# Design review: a minibinder against the thioesterase THEM4

The target, acyl-coenzyme A thioesterase THEM4 from Teredinibacter: MTQISMQQATHPIAKMKNHHSHKKCFACGKDNAASLGLHFYSNDNGGVTGETKSYPFLQGYPDILHGGIVATMLDSAMTHCLFHHDITALTADLHVRYLLPVPCQQKLNLTAWITRFKPPLYCLRSELHVGEKLMAYADAKFMRKEL

The starting binder, a 94-residue helical protein: SEFEEEIEELVEYAEEFLEMAEENGEDEDVIDDIEIIIWKLQQAKSEEAVERLFEEFEKDENELIRDFVRALKRRPPNLREVLRELIRANARRR

The predicted pose of the binder on its target:
């Protein structure tokens, strides 16, 4: 009957612009017809959040989101967290833990944040949730790209 | 090329050092520095870039890191053993 905490807005502070380096990105690019179309919002703790769906054409096993797509979504979230901080970086190390199989046709929530850094090294965590349930997460090391 | 082969060799030694440091429980800050050095070696496009990298880390706050890059710069025939001894010496000080 009464519910407060989890349904109070975790409204994003600002929608992030499409980054110029990722116009053709498979995960978020607007100039890639095969893109997953991911987009993210910054939040008030320095991280990012995004929503998407586990469309059936992204399945591996029947009606289960392909594990490689899960990894792509988790990596994209972390990449966008770095973009929020004006950091362009390459993934140097990606560790994904798959806790539960992600069914297709679900709303997915992606989050990412910086856990520590020592430039040019940035360490991040990202999570994929269905509702309140954590389905998978990643820990990664990124190296700032030389411009 | 000869430069590319030099880089591959340096990276190989640095990756071995990273493994030794991890196995001996070196601080996260030390591990991060070794990973940064490996990455910078892989990005280096000239001998001048490698020299700048060595100069940067020869001034690092951490003695183990300074000694590590000095050993890479020197490249003695027994480099693997030198690197192993650097870890052992540092472990005794902890």
């Amino acid at each position: 009957m009464t519910q407060i905490s989890m349904q109070q807005a975790t409204h994003p502070i600002a929608k992030m612009k499409n980054h110029h380096s990722h116009k053709k990105c498979f995960a978020c690019g607007k100039d890639n017809a095969a893109s997953l179309g991911l987009h993210f919002y910054s939040n008030d703790n320095g991280g990012v959040t995004g929503e998407t769906k586990s469309y059936p054409f992204l399945q591996g096993y029947p009606d289960i989101l392909h594990g490689g797509i899960v990894a792509t979504m988790l990596d994209s979230a972390m990449t966008h967290c770095l973009f929020h901080h004006d950091i362009t970086a390459l993934t140097a190390d990606l560790h994904v833990r798959y806790l539960l199989p992600v069914p297709c046709q679900q709303k997915l929530n992606l989050t990412a944040w910086i856990t520590r850094f020592k430039p040019p090294l940035y360490c991040l965590r990202s999570e994929l949730h269905v509702g309140e349930k954590l389905m998978a997460y990643a820990d990664a090391k990124f190296m700032r790209k030389e411009l | 090329s000869e430069f590319e082969e030099e880089i591959e060799e340096l990276v190989e030694y640095a990756e071995e050092f990273l493994e030794m440091a991890e196995e001996n429980g070196e601080d996260e800050d030390v591990i991060d520095d070794i990973e940064i050095i490996i990455w910078k070696l892989q990005q280096a496009k000239s001998e001048e870039a490698v020299e700048r990298l060595f100069e940067e880390f020869e001034k690092d706050e951490n003695e183990l890191i300074r000694d590590f890059v000095r050993a890479l710069k020197r490249r003695p025939p027994n480099l693997r053993e030198v690197l192993r001894e650097l870890i052992r010496a540092n472990a005794r000080r902890r």

The site combined strand residues of the target, including Arg116, Lys118, Leu121, Lys141 and Met143, with loop residues at Pro120 and from Arg144 to Leu147. The binder met it with helix 2. Binder Glu28 and Asp32 formed salt bridges with target Arg116, Asp29 and Asp33 with Lys118, and Glu35 with Lys141. Binder Ile36 lay against Pro120 and Leu121, and Trp39 against Met143.

All structures and binding effects described here came from computation, with nothing measured. Each mutant was made from the best design up to that point, called the reference, and compared with it.

## Leucine in place of Lys40

With leucine in place of binder Lys40, the predicted outcome was a loss of affinity. The lysine, on helix 2, had only grazed target Pro120. Leucine might seem a better neighbor for a proline ring, but the mutant gave no reliable bound structure to explain the result. The starting design remained the reference.

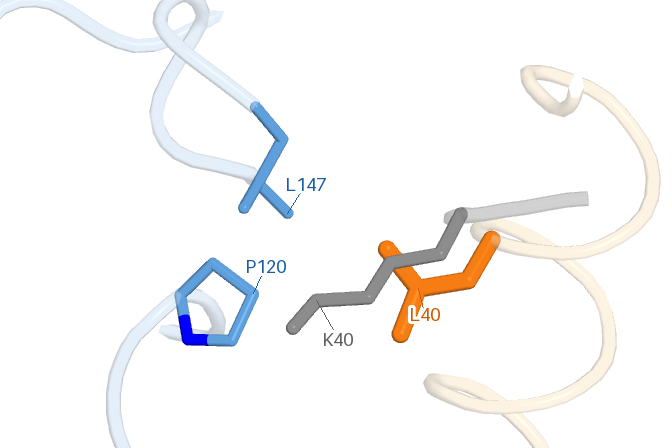
Leucine in place of Lys40, with the old side chain in gray, the new one in orange and target Pro120 and Leu147 in blue. Throughout, dashed lines are the polar contacts of just the one model drawn; the description keeps to bonds found in a majority of the models.

## Tyrosine in place of Ile36

Introducing tyrosine in place of binder Ile36 brought a decline in predicted binding. Isoleucine had fitted against target Pro120 and Leu121, whereas the mutant could not be docked with confidence. The larger ring may have lacked room there. Ile36 was retained.

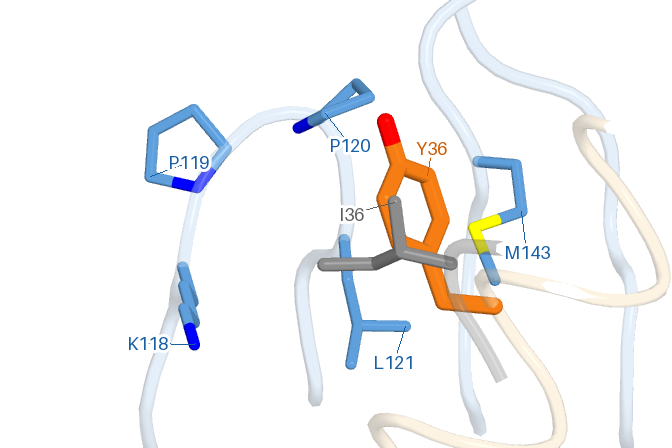
Tyrosine in place of Ile36, near target Pro120, Leu121 and Met143.

## Tyrosine in place of Lys40

Tyrosine in place of binder Lys40 strongly favored complex formation in the prediction. Where lysine had just brushed target Pro120, tyrosine packed against Pro120, Met143 and Leu147 and hydrogen-bonded to the backbone of Arg144. It probably suited this spot by offering both a flat ring for the nonpolar side chains and a hydroxyl for the exposed backbone. This mutant became the reference.

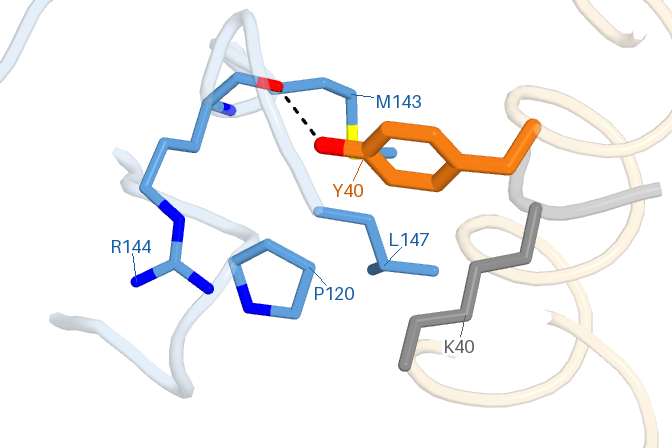
Tyrosine in place of Lys40, with target Pro120, Met143, Arg144 and Leu147.

## Glutamine in place of Glu28

Predicted affinity went up with glutamine in place of binder Glu28. Glutamate had both leaned on target Arg116 and formed a salt bridge with it, and the neutral glutamine kept only the packing. These contacts did not explain the gain, though they suggested that this salt bridge was dispensable. Gln28 joined Tyr40 in the reference.

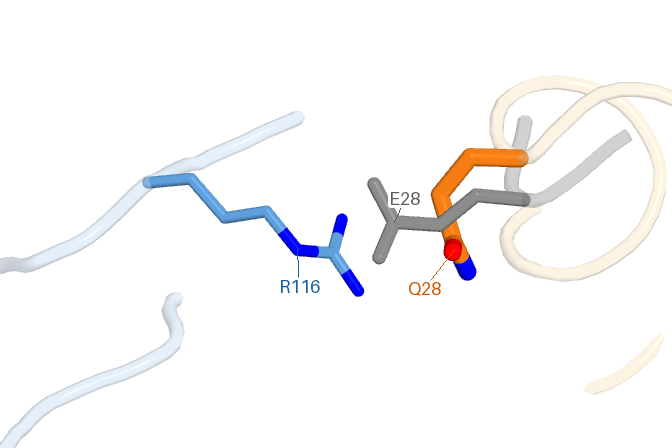
Glutamine in place of Glu28, beside target Arg116.

## Glutamate in place of Asp29

For glutamate in place of binder Asp29, the computed result was a loss of affinity. In the reference, Asp29 was linked to target Lys118 by a backbone hydrogen bond. The longer glutamate kept that bond and added packing and a salt bridge, while binder Asp32 also came against Lys118. The extra contacts left the loss unexplained, and Asp29 stayed.

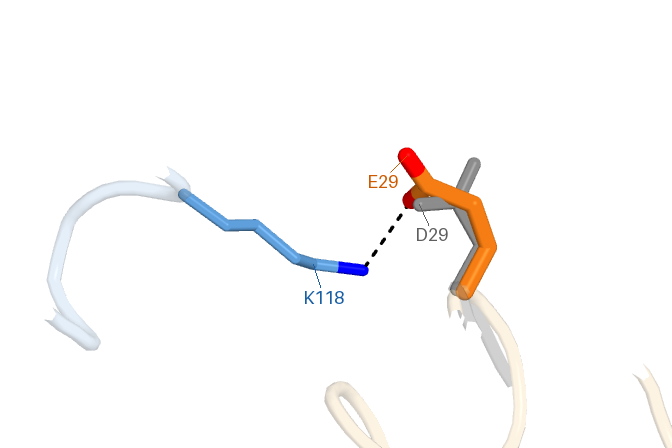
Glutamate in place of Asp29, beside target Lys118.

## Lysine in place of Tyr40

Putting lysine back in place of binder Tyr40 produced a large decline in modelled binding. The ring's packing and the hydrogen bond to the target's Arg144 backbone gave way to glancing contact with Pro120 and Glu146. Binder Ile36 also lost its contact with Met143, although Glu35 gained packing against Lys141. The reversal supported the importance of Tyr40, which was kept.

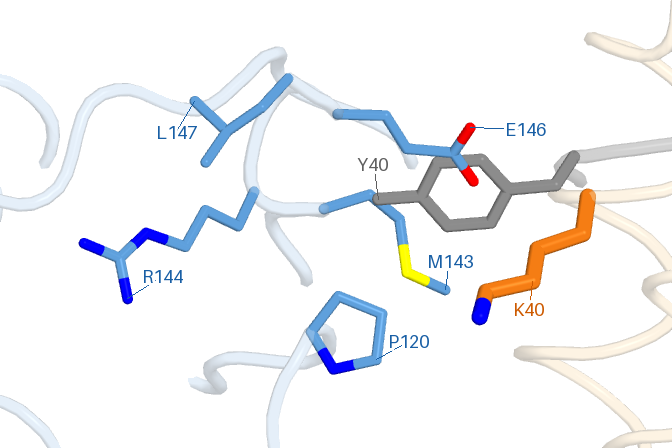
Lysine in place of Tyr40, with target Pro120, Met143, Arg144, Glu146 and Leu147.

## Tryptophan in place of Tyr40

Tryptophan in place of binder Tyr40 was predicted to strongly disfavor complex formation. No dependable bound arrangement emerged, so an aromatic ring alone was apparently insufficient. Tryptophan is wider than tyrosine and lacks its hydroxyl, so it may have been unable to fit among target Pro120, Met143 and Leu147 while bonding to the Arg144 backbone. The reference was unchanged.

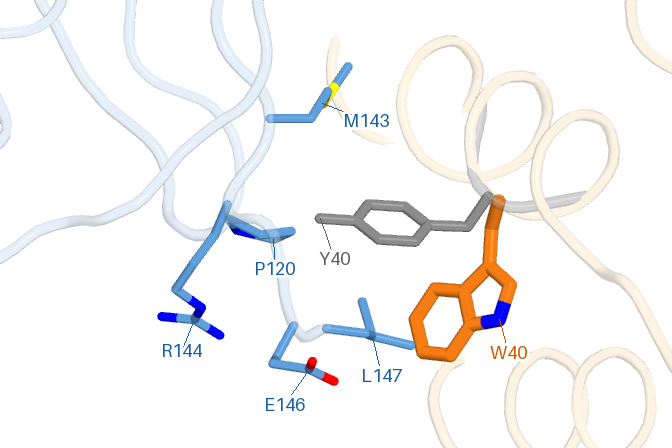
Tryptophan in place of Tyr40, laid onto the reference's pose, with target Pro120, Met143, Arg144 and Leu147.

## Tyrosine in place of Glu35

Predicted affinity rose for the mutant with tyrosine in place of binder Glu35. Glutamate had offered a salt bridge to target Lys141. Tyrosine instead lay across Asp93, Leu121, Lys141 and Met143 and hydrogen-bonded to Asp93. Elsewhere, binder Tyr40 gained contact with Glu146, and Glu56 on helix 3 with Leu147. Broad coverage of the strands appeared to be worth more than the ion pair, and Tyr35 entered the reference.

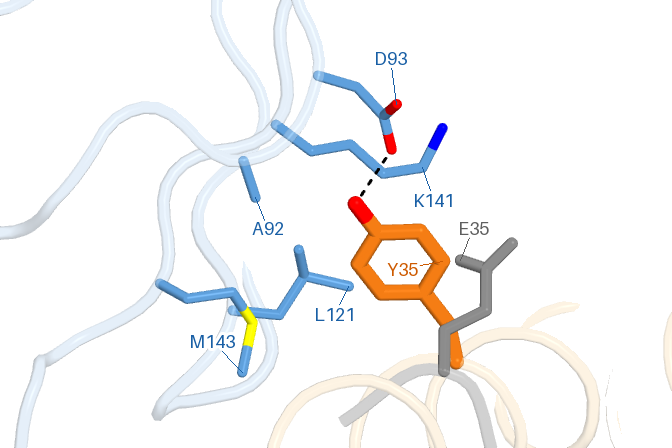
Tyrosine in place of Glu35, with target Asp93, Leu121, Lys141 and Met143.

## Tryptophan in place of Tyr35

With tryptophan in place of binder Tyr35, the prediction was essentially no change in affinity. Tryptophan covered the same target residues and reached Ala92 as well, but made no hydrogen bond to Asp93. Either that bond mattered little or the extra packing made up for it. The reference kept Tyr35.

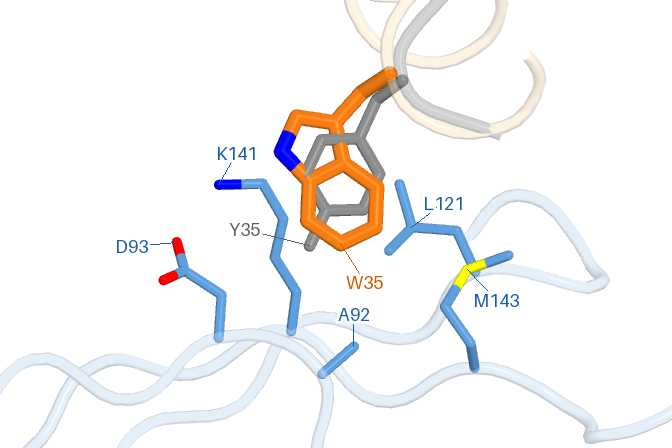
Tryptophan in place of Tyr35, with target Ala92, Asp93, Leu121, Lys141 and Met143.

## Arginine in place of Lys73

Introducing arginine in place of binder Lys73 gave no appreciable shift in predicted binding. This helix 4 position had no lasting contact with the target in either form, and the exchange preserved its charge. The mutation was not carried forward.

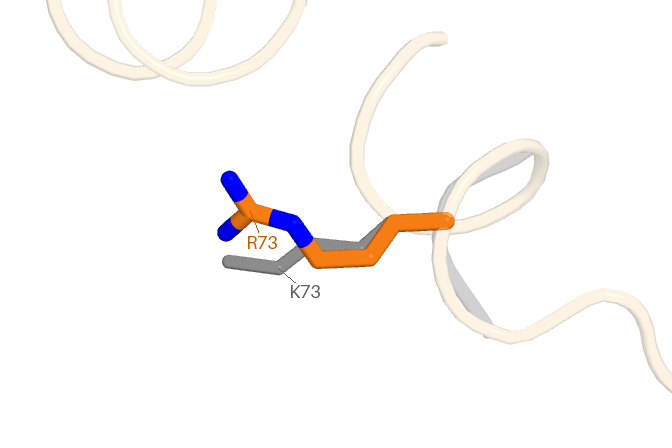
Arginine in place of Lys73, with no target residue close enough to be drawn.

## Asparagine in place of Tyr13

Asparagine in place of binder Tyr13 left predicted complex formation about the same. Neither side chain engaged the target from this position on helix 1, which probably explained why removing a ring mattered so little. Tyr13 stayed.

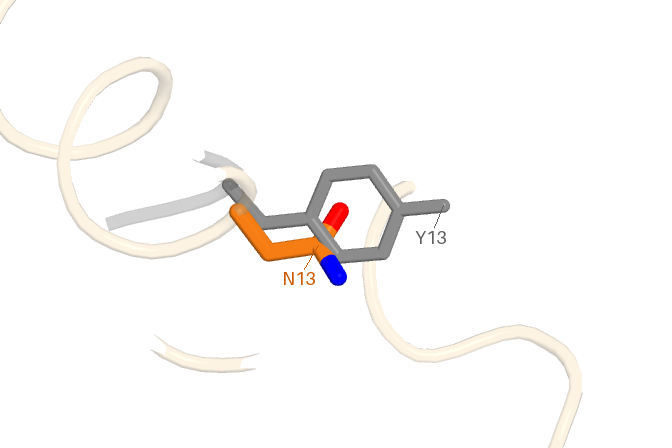
Asparagine in place of Tyr13, with no target residue within drawing range.

## Glutamine in place of Glu19

Predicted affinity held roughly steady with glutamine in place of binder Glu19. Neither residue made a persistent target contact from helix 1. The same exchange had helped at position 28, so simply removing negative charge did not seem to be a general benefit. Glu19 was retained.

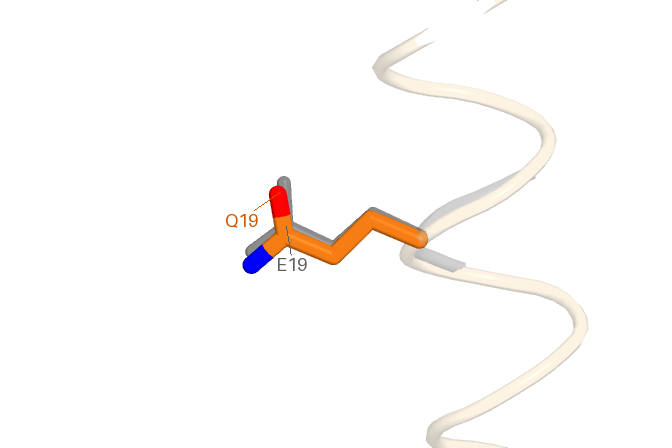
Glutamine in place of Glu19, with no target residue near enough to show.

## Isoleucine in place of Tyr35

For isoleucine in place of binder Tyr35, the predicted outcome was a loss of affinity. Isoleucine touched only target Lys141, giving up the hydrogen bond and the packing against Asp93, Leu121 and Met143. Binder Tyr40 also lost contact with Glu146. The short, branched side chain seemed unable to span the patch, and Tyr35 stayed.

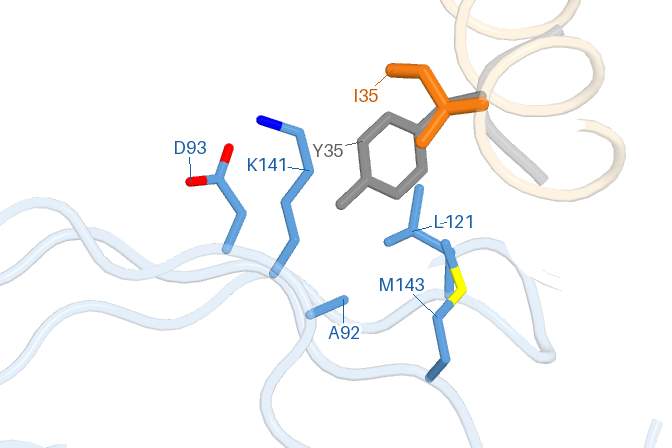
Isoleucine in place of Tyr35, with target Asp93, Leu121, Lys141 and Met143.

## Methionine in place of Tyr35

Introducing methionine in place of binder Tyr35 led to a decline in computed binding. Despite being longer than isoleucine, it too reached only target Lys141. Binder Tyr40 lost Glu146, and Glu56 lost Leu147. Across the residues tried here, a broad aromatic face appeared to matter more than hydrophobicity alone. The reference stood.

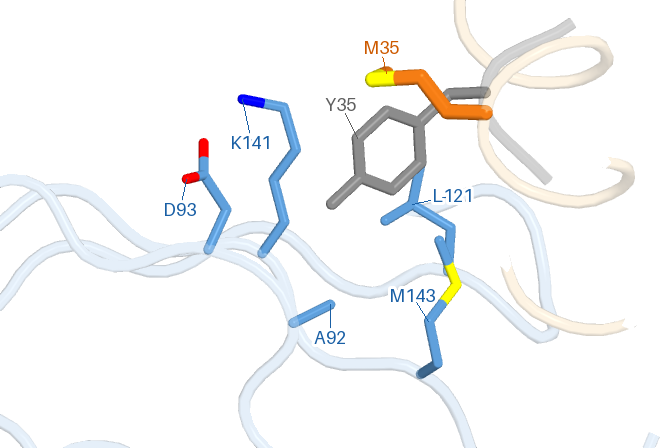
Methionine in place of Tyr35, with target Asp93, Leu121, Lys141 and Met143.

## Leucine in place of Trp39

Leucine in place of binder Trp39 was expected to disfavor complex formation by a wide margin. Tryptophan had covered target Leu90, Ala92 and Met143, of which leucine retained only Met143. Binder Tyr35 also lost Met143, and Tyr40 lost both its Arg144 backbone bond and its contact with Glu146. A salt bridge from binder Asp29 to Lys118 did not compensate. The large ring probably helped seat its neighbors as well as covering the target, and Trp39 was kept.

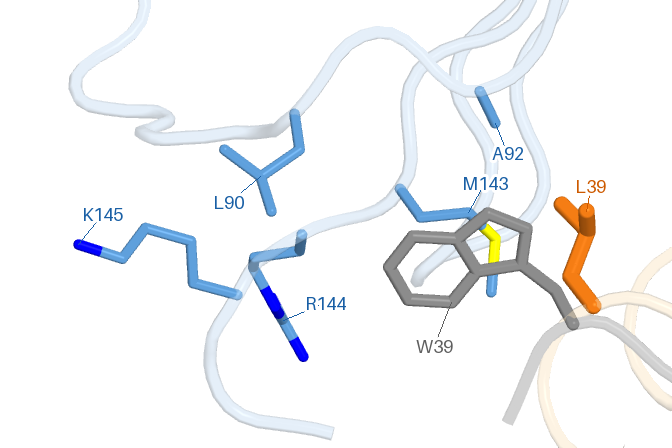
Leucine in place of Trp39, with target Leu90, Ala92 and Met143.

## Arginine in place of Tyr40

Predicted affinity fell sharply with arginine in place of binder Tyr40. Arginine held no stable contact where tyrosine had engaged target Pro120, Met143, Arg144, Glu146 and Leu147. Binder Ile36 lost Met143 and Glu56 lost Leu147, while Asp29 gained a salt bridge to Lys118. Like lysine, this flexible, charged side chain seemed ill suited to a largely nonpolar spot, even with Glu146 nearby. Tyr40 remained.

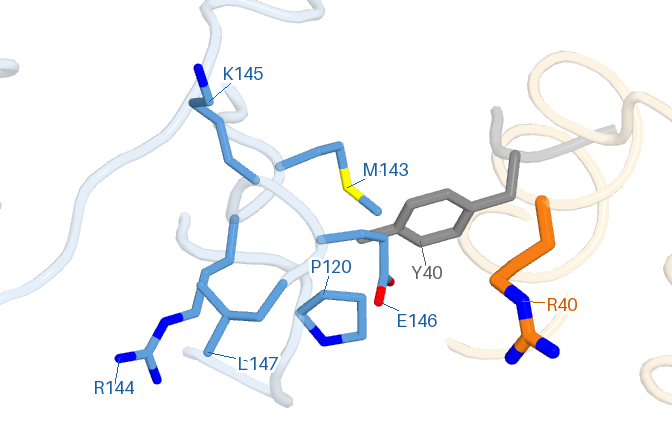
Arginine in place of Tyr40, with target Pro120, Met143, Arg144, Glu146 and Leu147.

## Tyrosine in place of Ile36, alongside Gln28, Tyr35 and Tyr40

With tyrosine in place of binder Ile36 in this later reference, the predicted outcome was a large loss of affinity. Isoleucine now rested against target Met143 as well as Pro120 and Leu121, and the mutant again yielded no trustworthy complex. The same result in both backgrounds suggested a space too tight for the ring. Ile36 was retained.

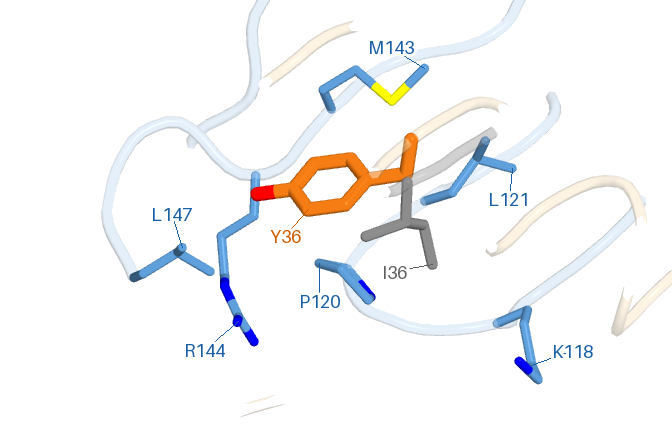
Tyrosine in place of Ile36, with target Pro120, Leu121, Met143 and Leu147.

## The final design

The best design carried glutamine in place of Glu28, tyrosine in place of Glu35 and tyrosine in place of Lys40. Its interface was modelled with confidence, and its predicted binding was far better than that of the starting design.

Final sequence: SEFEEEIEELVEYAEEFLEMAEENGEDQDVIDDIYIIIWYLQQAKSEEAVERLFEEFEKDENELIRDFVRALKRRPPNLREVLRELIRANARRR

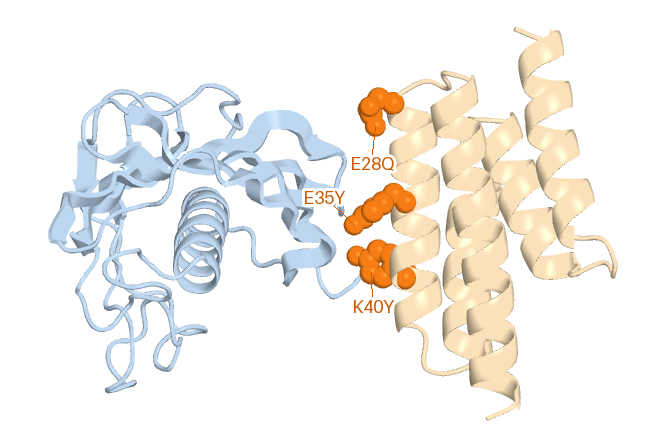
The whole final complex, with the target in pale blue, the binder in pale orange and the side chains that differ from the start as orange spheres.

## What the predictions favored against this target

The predictions favored a helix that surrounded target Met143 with binder residues 35, 36, 39 and 40. Position 35 needed a broad aromatic side chain, tyrosine or tryptophan, to cover target Asp93, Leu121 and Lys141. Position 36 did better with compact isoleucine against Pro120 and Leu121, and position 39 with tryptophan reaching Leu90 and Ala92. Position 40 was the most selective of those explored: only tyrosine both packed among Pro120, Met143 and Leu147 and bonded to the Arg144 backbone.

At the polar edge, the predictions favored binder Gln28 against target Arg116 and the short Asp29 beside Lys118. Binder Asp32 and Asp33 formed salt bridges to those two residues, and Glu56 and Phe57 packed against Leu147, but none of these four was tested by mutation. Mutations away from the interface made little difference.

The choices to avoid, by these predictions, were glutamate at binder positions 28, 29 and 35, isoleucine or methionine at 35, tyrosine at 36, leucine at 39, and lysine, arginine, leucine or tryptophan at 40.